The starting design is a 63-residue minibinder with four helices, modelled against thiopurine S-methyltransferase from Pseudomonadota. It sits on the target mainly through helices 1, 3 and 4.

Target: MDHAFWMERWKLGQIGFHRSDVNGMLLRHHAVLGAASRVLVPLCGKSLDLDWLAAQGHEVVGIELSRLAADAFFAEHRLHPAVEVLPAATRLKAGRIEILCGDFFAIGAQDLGRVDAWYDRAALIALPAAMRGAYVDHLAKLLAPGARGLLVTLDYTPATAQGPPFAVDEAEVRARHARDFTVASLERNDVLGQEPRFQERGITAMHEQAYALRRRPSGGEATG

Starting design: MSDKDIAEEQIEVLKEKIKEYGPNEEAEKMLKEMEELLKEGKYDEFLDYYPPSTLYYFKYIFK

This is the structural model for those sequences.
Amino acid sequence: MDHAFWMERWKLGQIGFHRSDVNGMLLRHHAVLGAASRVLVPLCGKSLDLDWLAAQGHEVVGIELSRLAADAFFAEHRLHPAVEVLPAATRLKAGRIEILCGDFFAIGAQDLGRVDAWYDRAALIALPAAMRGAYVDHLAKLLAPGARGLLVTLDYTPATAQGPPFAVDEAEVRARHARDFTVASLERNDVLGQEPRFQERGITAMHEQAYALRRRPSGGEATG
Amino acid sequence: MSDKDIAEEQIEVLKEKIKEYGPNEEAEKMLKEMEELLKEGKYDEFLDYYPPSTLYYFKYIFK
Repeated sequence: MDHAFWMERWKLGQIGFHRSDVNGMLLRHHAVLGAASRVLVPLCGKSLDLDWLAAQGHEVVGIELSRLAADAFFAEHRLHPAVEVLPAATRLKAGRIEILCGDFFAIGAQDLGRVDAWYDRAALIALPAAMRGAYVDHLAKLLAPGARGLLVTLDYTPATAQGPPFAVDEAEVRARHARDFTVASLERNDVLGQEPRFQERGITAMHEQAYALRRRPSGGEATG
Repeated sequence: MSDKDIAEEQIEVLKEKIKEYGPNEEAEKMLKEMEELLKEGKYDEFLDYYPPSTLYYFKYIFK
């Protein structure tokens, strides 16, 4: 499915805010990832965004802990992946899409290979606060210097009684990424009206926010 | 089919953690909501709130 198909569905109000659709922030901001990059998608589940990114000409590498979710992705797209066992993961690969099935925190650069970009949607916000620092640190180790990122988060009020997915506001995004990345805000949308379950839980404000990130160059950042 | 299996995997893991580590108020609340969604066949809604990445949360909530 191509960009025009998803933009038309968005215009017609057919795309809600949930995982079964290509994410609107990706549709609007994908250019930050560059052209024909090798794009890491952490904690990818069976996201349609993997297929969409591949259709744009990217090589796509997801990391997913659940073998059931990884298998479901390929089955739903009628793909028959080649299977290779690696030290920390099982690689499932068909065409431009591979999923490393294993623990994100155990997968290293040797199994992942060079990645020039990453797309973080539903990954950072899936983790409790205690894990987010280690997640960002590990992510920085996996990425090439200068890698381009698109991060999509949720921010909601009150932040404290809900999750997963968790609220991760702009101040937290900037604080957690400051050492190894630059951060620029791209777009912030009110999405509360599309989220009845969150409304039922007493959430009174809810935004989806997109950021452009850049992995800092190596060698020059040793001051921090 | 596959959404149901993915949802059941998450419930199974959470139940195993509760059995291993004993009562946890947050875990029991999550389990109740998950089981209600599964019973009602609301797999899309289940996975919107509890995607497969939730397994990382289960791994660490009993630390």

Helix 1 lies along the target's Lys46, Leu68 and Ala69, while helix 3 reaches its Arg19, Arg197 and Phe198. Helix 4 sets tyrosines against a hydrophobic patch around the target's Leu43, Phe105 and Met131. All structures and outcomes here are computed, and none has been checked by experiment. Each mutant is built on the template, meaning the best design so far.

The binder's Asp3 forms salt bridges with target Arg19 and Lys46, and its Tyr49 rests on target Arg197 and Phe198. Does a mutant with Asp3→Gln and Tyr49→Lys gain or lose predicted affinity?

Prediction: It loses affinity, and the template stands. Gln3 only grazes target Lys46, and Lys49 lies against target Arg201. Removing an acid and adding a base probably suits this positively charged surface poorly.

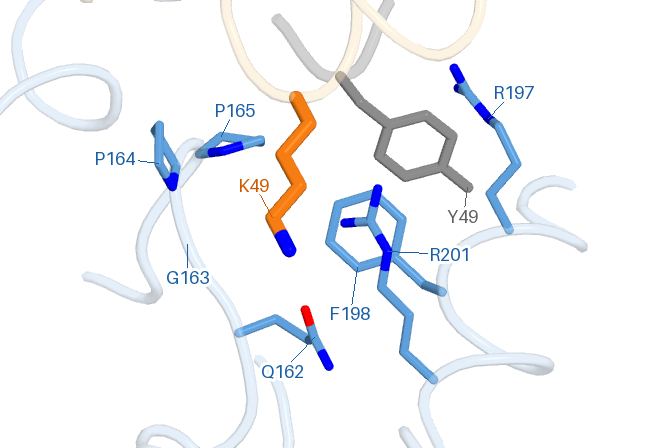
Tyr49→Lys near target Arg197, Phe198 and Arg201, with the old side chain gray, the new one orange and target residues blue. The close-ups each come from a single predicted structure, whose polar contacts are dashed; the text counts only contacts that most of the models share.

The binder's Glu25, in helix 2, has no lasting target contact, while its Asp48 touches target His18 and hydrogen-bonds to the Arg19 backbone. Would you expect Glu25→Pro with Asp48→Asn to help engagement?

Prediction: No, engagement seems unaffected, and neither swap is kept. Asn48 preserves the backbone bond and adds a hydrogen bond to target His18, suggesting that a neutral amide can stand in for the acid.

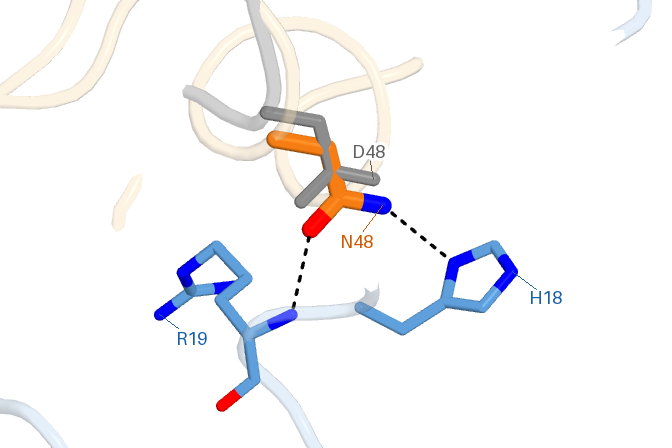
Asp48→Asn beside target His18 and Arg19.

In binder helix 3, Tyr43 brushes target Arg19 and Glu45 pairs with target Arg197. True or false: the mutant with Tyr43→Phe and Glu45→Lys is expected to outperform the template.

Prediction: False, the two tie, so the template stays. Neither new residue holds a target contact. The salt bridge from Glu45 appears dispensable in this setting.

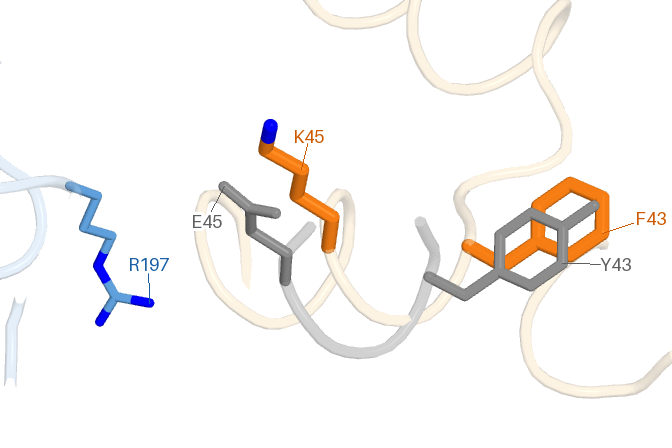
Glu45→Lys and Tyr43→Phe with target Arg197.

In binder helix 4, Tyr57 lies against target Pro128, Pro164 and Phe166, and Tyr60 against target Met131. True or false: Tyr57→Trp with Tyr60→Arg costs some predicted binding.

Prediction: True, binding is lost, and both swaps are dropped. Trp57 keeps target Pro128 and Phe166 but misses Pro164, while Arg60 still meets Met131. A bulkier ring, a charge, or both may fit this nonpolar patch less well.

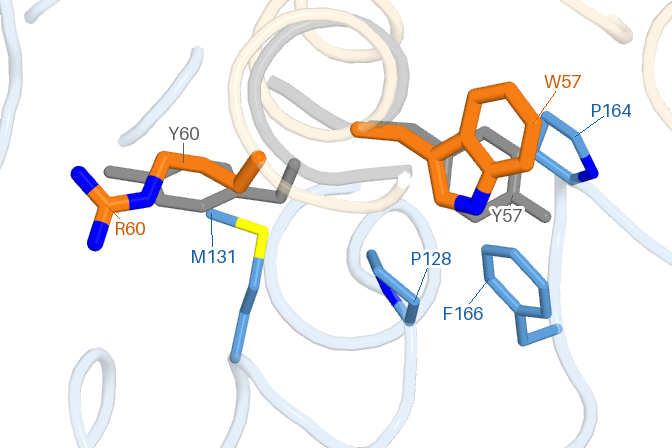
Tyr57→Trp and Tyr60→Arg among target Pro128, Met131, Pro164 and Phe166.

The binder's Asp5, in helix 1, just reaches target Leu68, and its Tyr49 leans on target Arg197 and Phe198. Do Asp5→Leu and Tyr49→Phe raise or lower modelled affinity?

Prediction: They raise it, and this mutant becomes the template. Leu5 remains peripheral, but Phe49 adds target Gln162, Pro165 and Arg201 to the ring's partners. Shedding the hydroxyl may let the ring settle more snugly, though the two swaps cannot be credited separately.

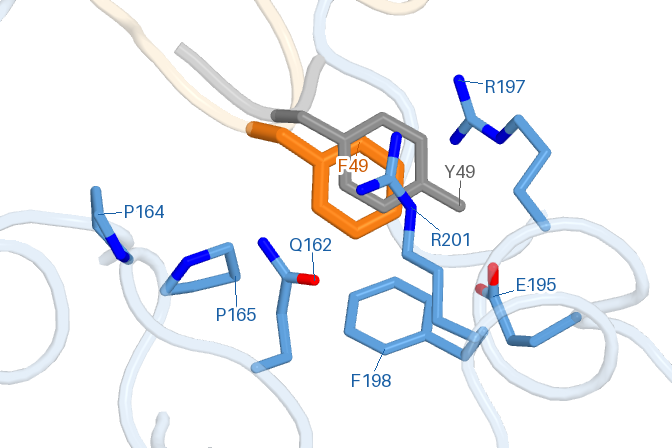
Tyr49→Phe among target Gln162, Pro165, Arg197, Phe198 and Arg201.

With Phe49 in that niche, the binder's Asp48 now also pairs with target Arg197, and its Asp3 still bridges target Arg19 and Lys46. Would you expect Asp3→Leu, Asp48→Ala and Phe49→Tyr to help?

Prediction: No, they should hinder engagement severely, and the template is unchanged. The binder shifts position. Leu3 touches target Lys46 without a charge to offer, Ala48 skims target Ile15, and Tyr49 retains only Arg197 and Phe198. Lost salt bridges and reduced ring packing may both contribute.

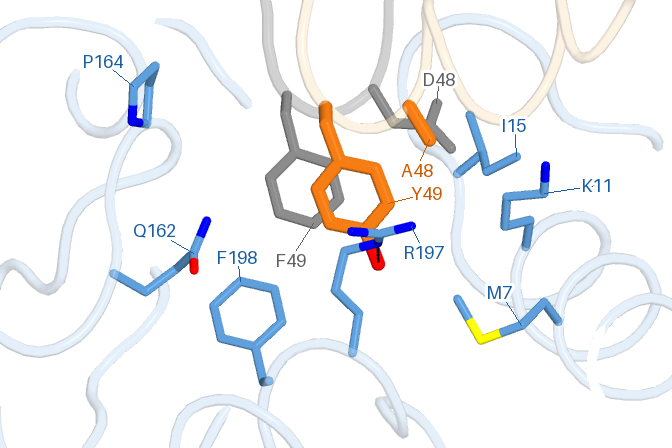
Phe49→Tyr and Asp48→Ala with target Ile15, Arg197 and Phe198.

Besides those bridges from Asp3, the binder has Leu5 at the edge of target Leu68 and Ile61, in helix 4, on target Pro128 and Met131. True or false: a mutant with Asp3→Gln, Leu5→Ile and Ile61→Trp beats the template in computed binding.

Prediction: False, it falls far short and is set aside. Ile5 settles on target Leu68, but Gln3 meets Lys46 without a salt bridge, and Trp61 finds no stable partner. The large indole may not fit where isoleucine does.

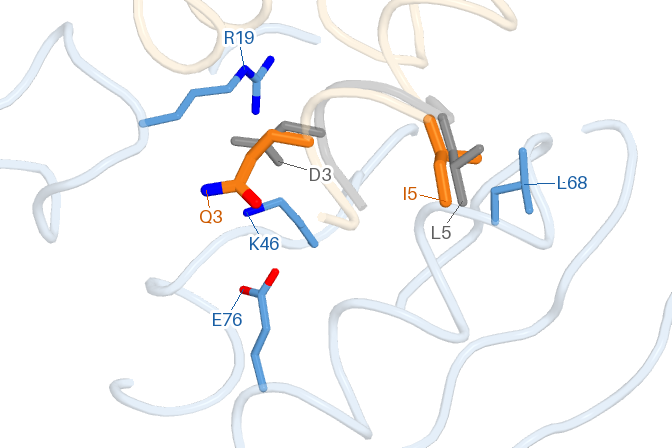
Asp3→Gln and Leu5→Ile near target Arg19, Lys46, Leu68 and Glu76.

The binder's Ser2 hydrogen-bonds to target Glu76, and its Asp48 engages target His18, Arg19 and Arg197. True or false: Ser2→Pro with Asp48→Tyr sacrifices some predicted binding.

Prediction: False; binding is retained, though the template is not replaced. Pro2 loses the hydrogen bond, while Tyr48 lies against target Phe17, Arg197 and Phe198 and hydrogen-bonds to Glu195. The new contacts plausibly offset those given up.

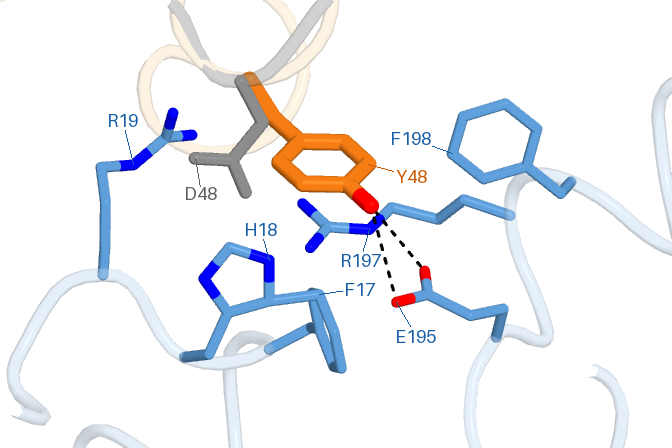
Asp48→Tyr among target Phe17, Arg19, Glu195, Arg197 and Phe198.

Glu33, in binder helix 2, forms a salt bridge with target Arg201, and Thr54, in helix 4, grazes target Pro164. Does the mutant with Glu33→Gln and Thr54→Tyr gain or lose computed affinity?

Prediction: It loses a great deal and is discarded. Gln33 hardly reaches target Arg201. Tyr54 presses on target Pro164, while the binder's Tyr50 leaves that proline and its Phe49 leaves Pro165. The new ring may crowd its neighbours, compounding the missing salt bridge.

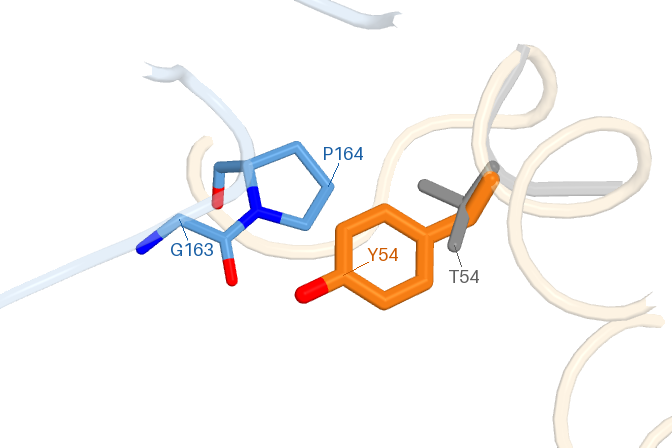
Thr54→Tyr beside target Gly163 and Pro164.

The binder's Ile6 nestles among target Lys46, Leu68 and Ala69, its Asp48 pairs with target Arg197, and its Leu55, in helix 4, covers target Leu65. Would you expect Ile6→Leu, Asp48→Lys and Leu55→Arg to help engagement?

Prediction: Yes, they should help, and all three enter the template. Leu6 and Arg55 keep the same partners. Lys48 forms a salt bridge with target Glu195, and the binder's Glu33 and Glu45 take up target Arg197. Better charge pairing is a plausible cause, but no swap is tested alone.

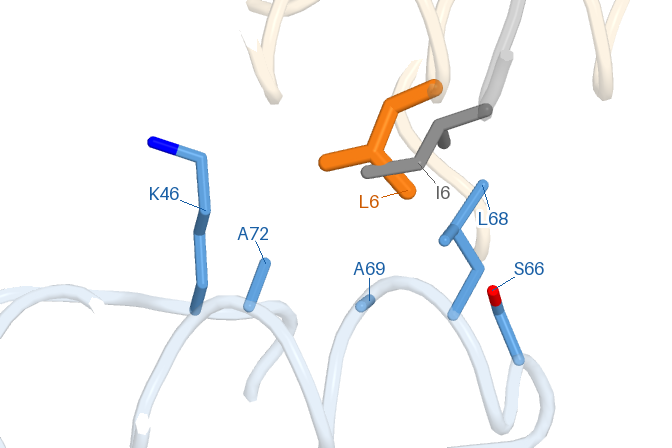
Ile6→Leu among target Lys46, Leu68 and Ala69.

The binder's Glu26 skims target Gln162 and Gly163, and its loop residue Tyr50 touches target Pro164 and hydrogen-bonds to Arg201. Its Tyr56 sits among target Leu43, Leu65, Phe105, Leu127 and Met131, bonding to the Phe104 backbone. True or false: Glu26→Ser, Tyr50→Asp and Tyr56→Gln give a mutant expected to outperform the template.

Prediction: False, it underperforms by a wide margin and is not kept. The binder cannot be placed reliably, so its new contacts are unknown. Trading two well-packed rings for smaller polar groups probably removes much of its anchoring.

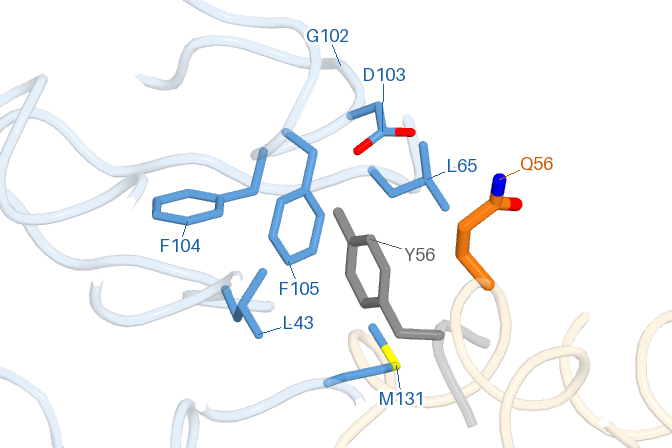
Tyr56→Gln with target Leu43, Leu65, Phe104, Phe105 and Met131.

The template's Tyr50 spans target Pro164 and Arg201, and its Arg55 lies on target Leu65. True or false: Tyr50→His with Arg55→Tyr costs some modelled binding.

Prediction: True, much binding is lost, and the template holds. His50 makes no lasting contact. Tyr55 keeps target Leu65, but the binder's Tyr56 loses it. Histidine may be too short for the span, and the added ring may disturb its neighbour.

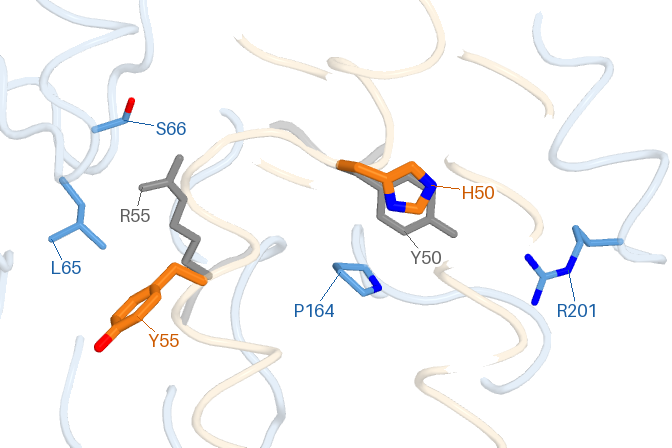
Arg55→Tyr and Tyr50→His with target Leu65, Ser66, Pro164 and Arg201.

In binder helix 1, Leu5 brushes target Leu68, while Glu9 rests on that leucine and hydrogen-bonds to target Ser66. Do Leu5→Met and Glu9→Tyr increase or decrease predicted affinity?

Prediction: They decrease it, and neither is carried forward. Met5 stays marginal, and Tyr9 keeps target Leu68 but drops the bond to Ser66. That missing hydrogen bond is a likely contributor.

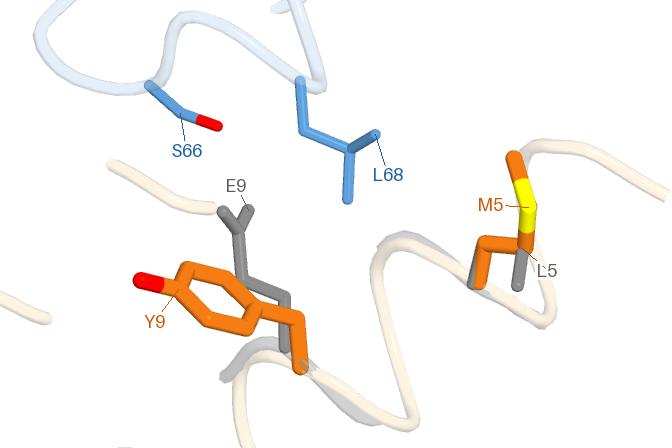
Glu9→Tyr and Leu5→Met beside target Ser66 and Leu68.

The binder's Glu33 bridges target Arg197 and Arg201, its Glu45 also pairs with Arg197, and its Phe49 contacts both arginines plus target Pro165 and Phe198. Would you expect Glu33→Leu, Glu45→Ile and Phe49→Asn to help?

Prediction: No, they should greatly hinder engagement, so the template remains. Leu33 loses contact, Ile45 touches target Arg197 without charge pairing, and Asn49 makes only glancing contacts. The target's arginines seem to be deprived of acidic partners and an aromatic surface at once.

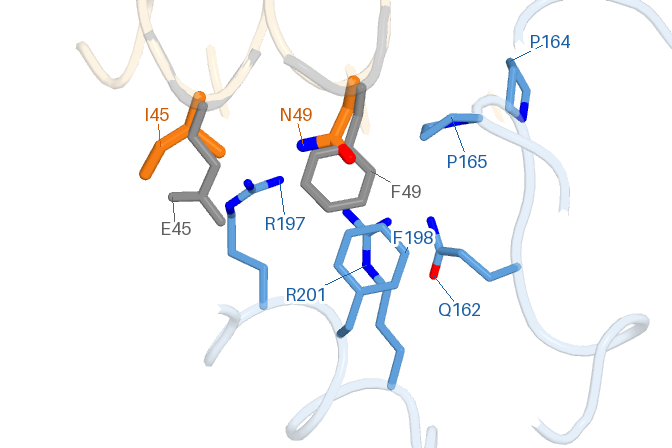
Phe49→Asn and Glu45→Ile near target Pro165, Arg197, Phe198 and Arg201.

The binder's Leu6 touches target Lys46, Leu68 and Ala69, and its Arg55 touches target Leu65. True or false: the mutant with Leu6→Val and Arg55→Val surpasses the template in predicted binding.

Prediction: False, it underperforms and is dropped. Val6 no longer reaches target Lys46. Val55 keeps target Leu65, but the binder's Tyr56 slips off it. Valine's short reach and lower helix propensity may both matter.

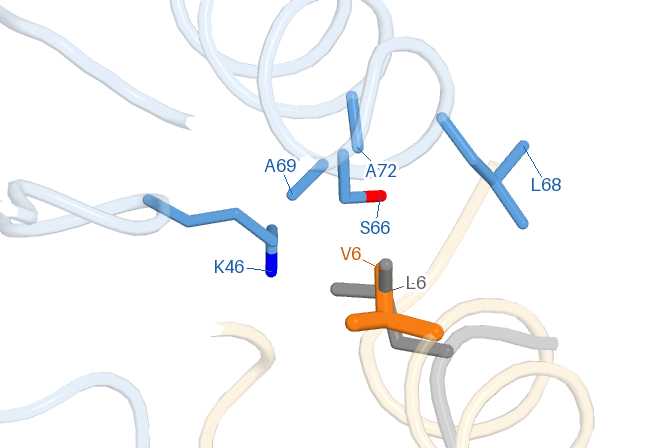
Leu6→Val among target Lys46, Leu68 and Ala69.

The best design overall therefore carries Asp5→Leu, Ile6→Leu, Asp48→Lys, Tyr49→Phe and Leu55→Arg. It is predicted to bind better than the starting design, with a confidently modelled interface.

Final design: MSDKLLAEEQIEVLKEKIKEYGPNEEAEKMLKEMEELLKEGKYDEFLKFYPPSTRYYFKYIFK

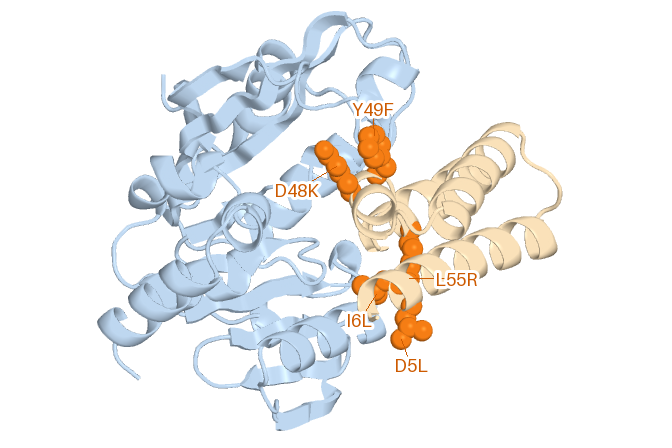
The final complex, with the target pale blue, the binder pale orange and side chains that differ from the start as orange spheres.

What does this target want from a binder? Because the swaps come in groups, the lessons for single positions are inferences. The predictions favor an aromatic core: binder Tyr56, Tyr57 and Tyr60 on the hydrophobic patch, with Phe49 and Tyr50 against the target's prolines and arginines. Around it, they favor acids at binder positions 3 and 33 facing target Lys46 and Arg201, a hydrogen-bonding Glu9, leucine at 6 and arginine at 55. Position 48 accepts several side chains that find a polar partner, including the lysine that reaches target Glu195.

The predictions argue against replacing the core rings with polar side chains, neutralizing Asp3 or Glu33, shrinking positions 6 and 55 to valine, or adding bulky rings at 54, 55 or 61.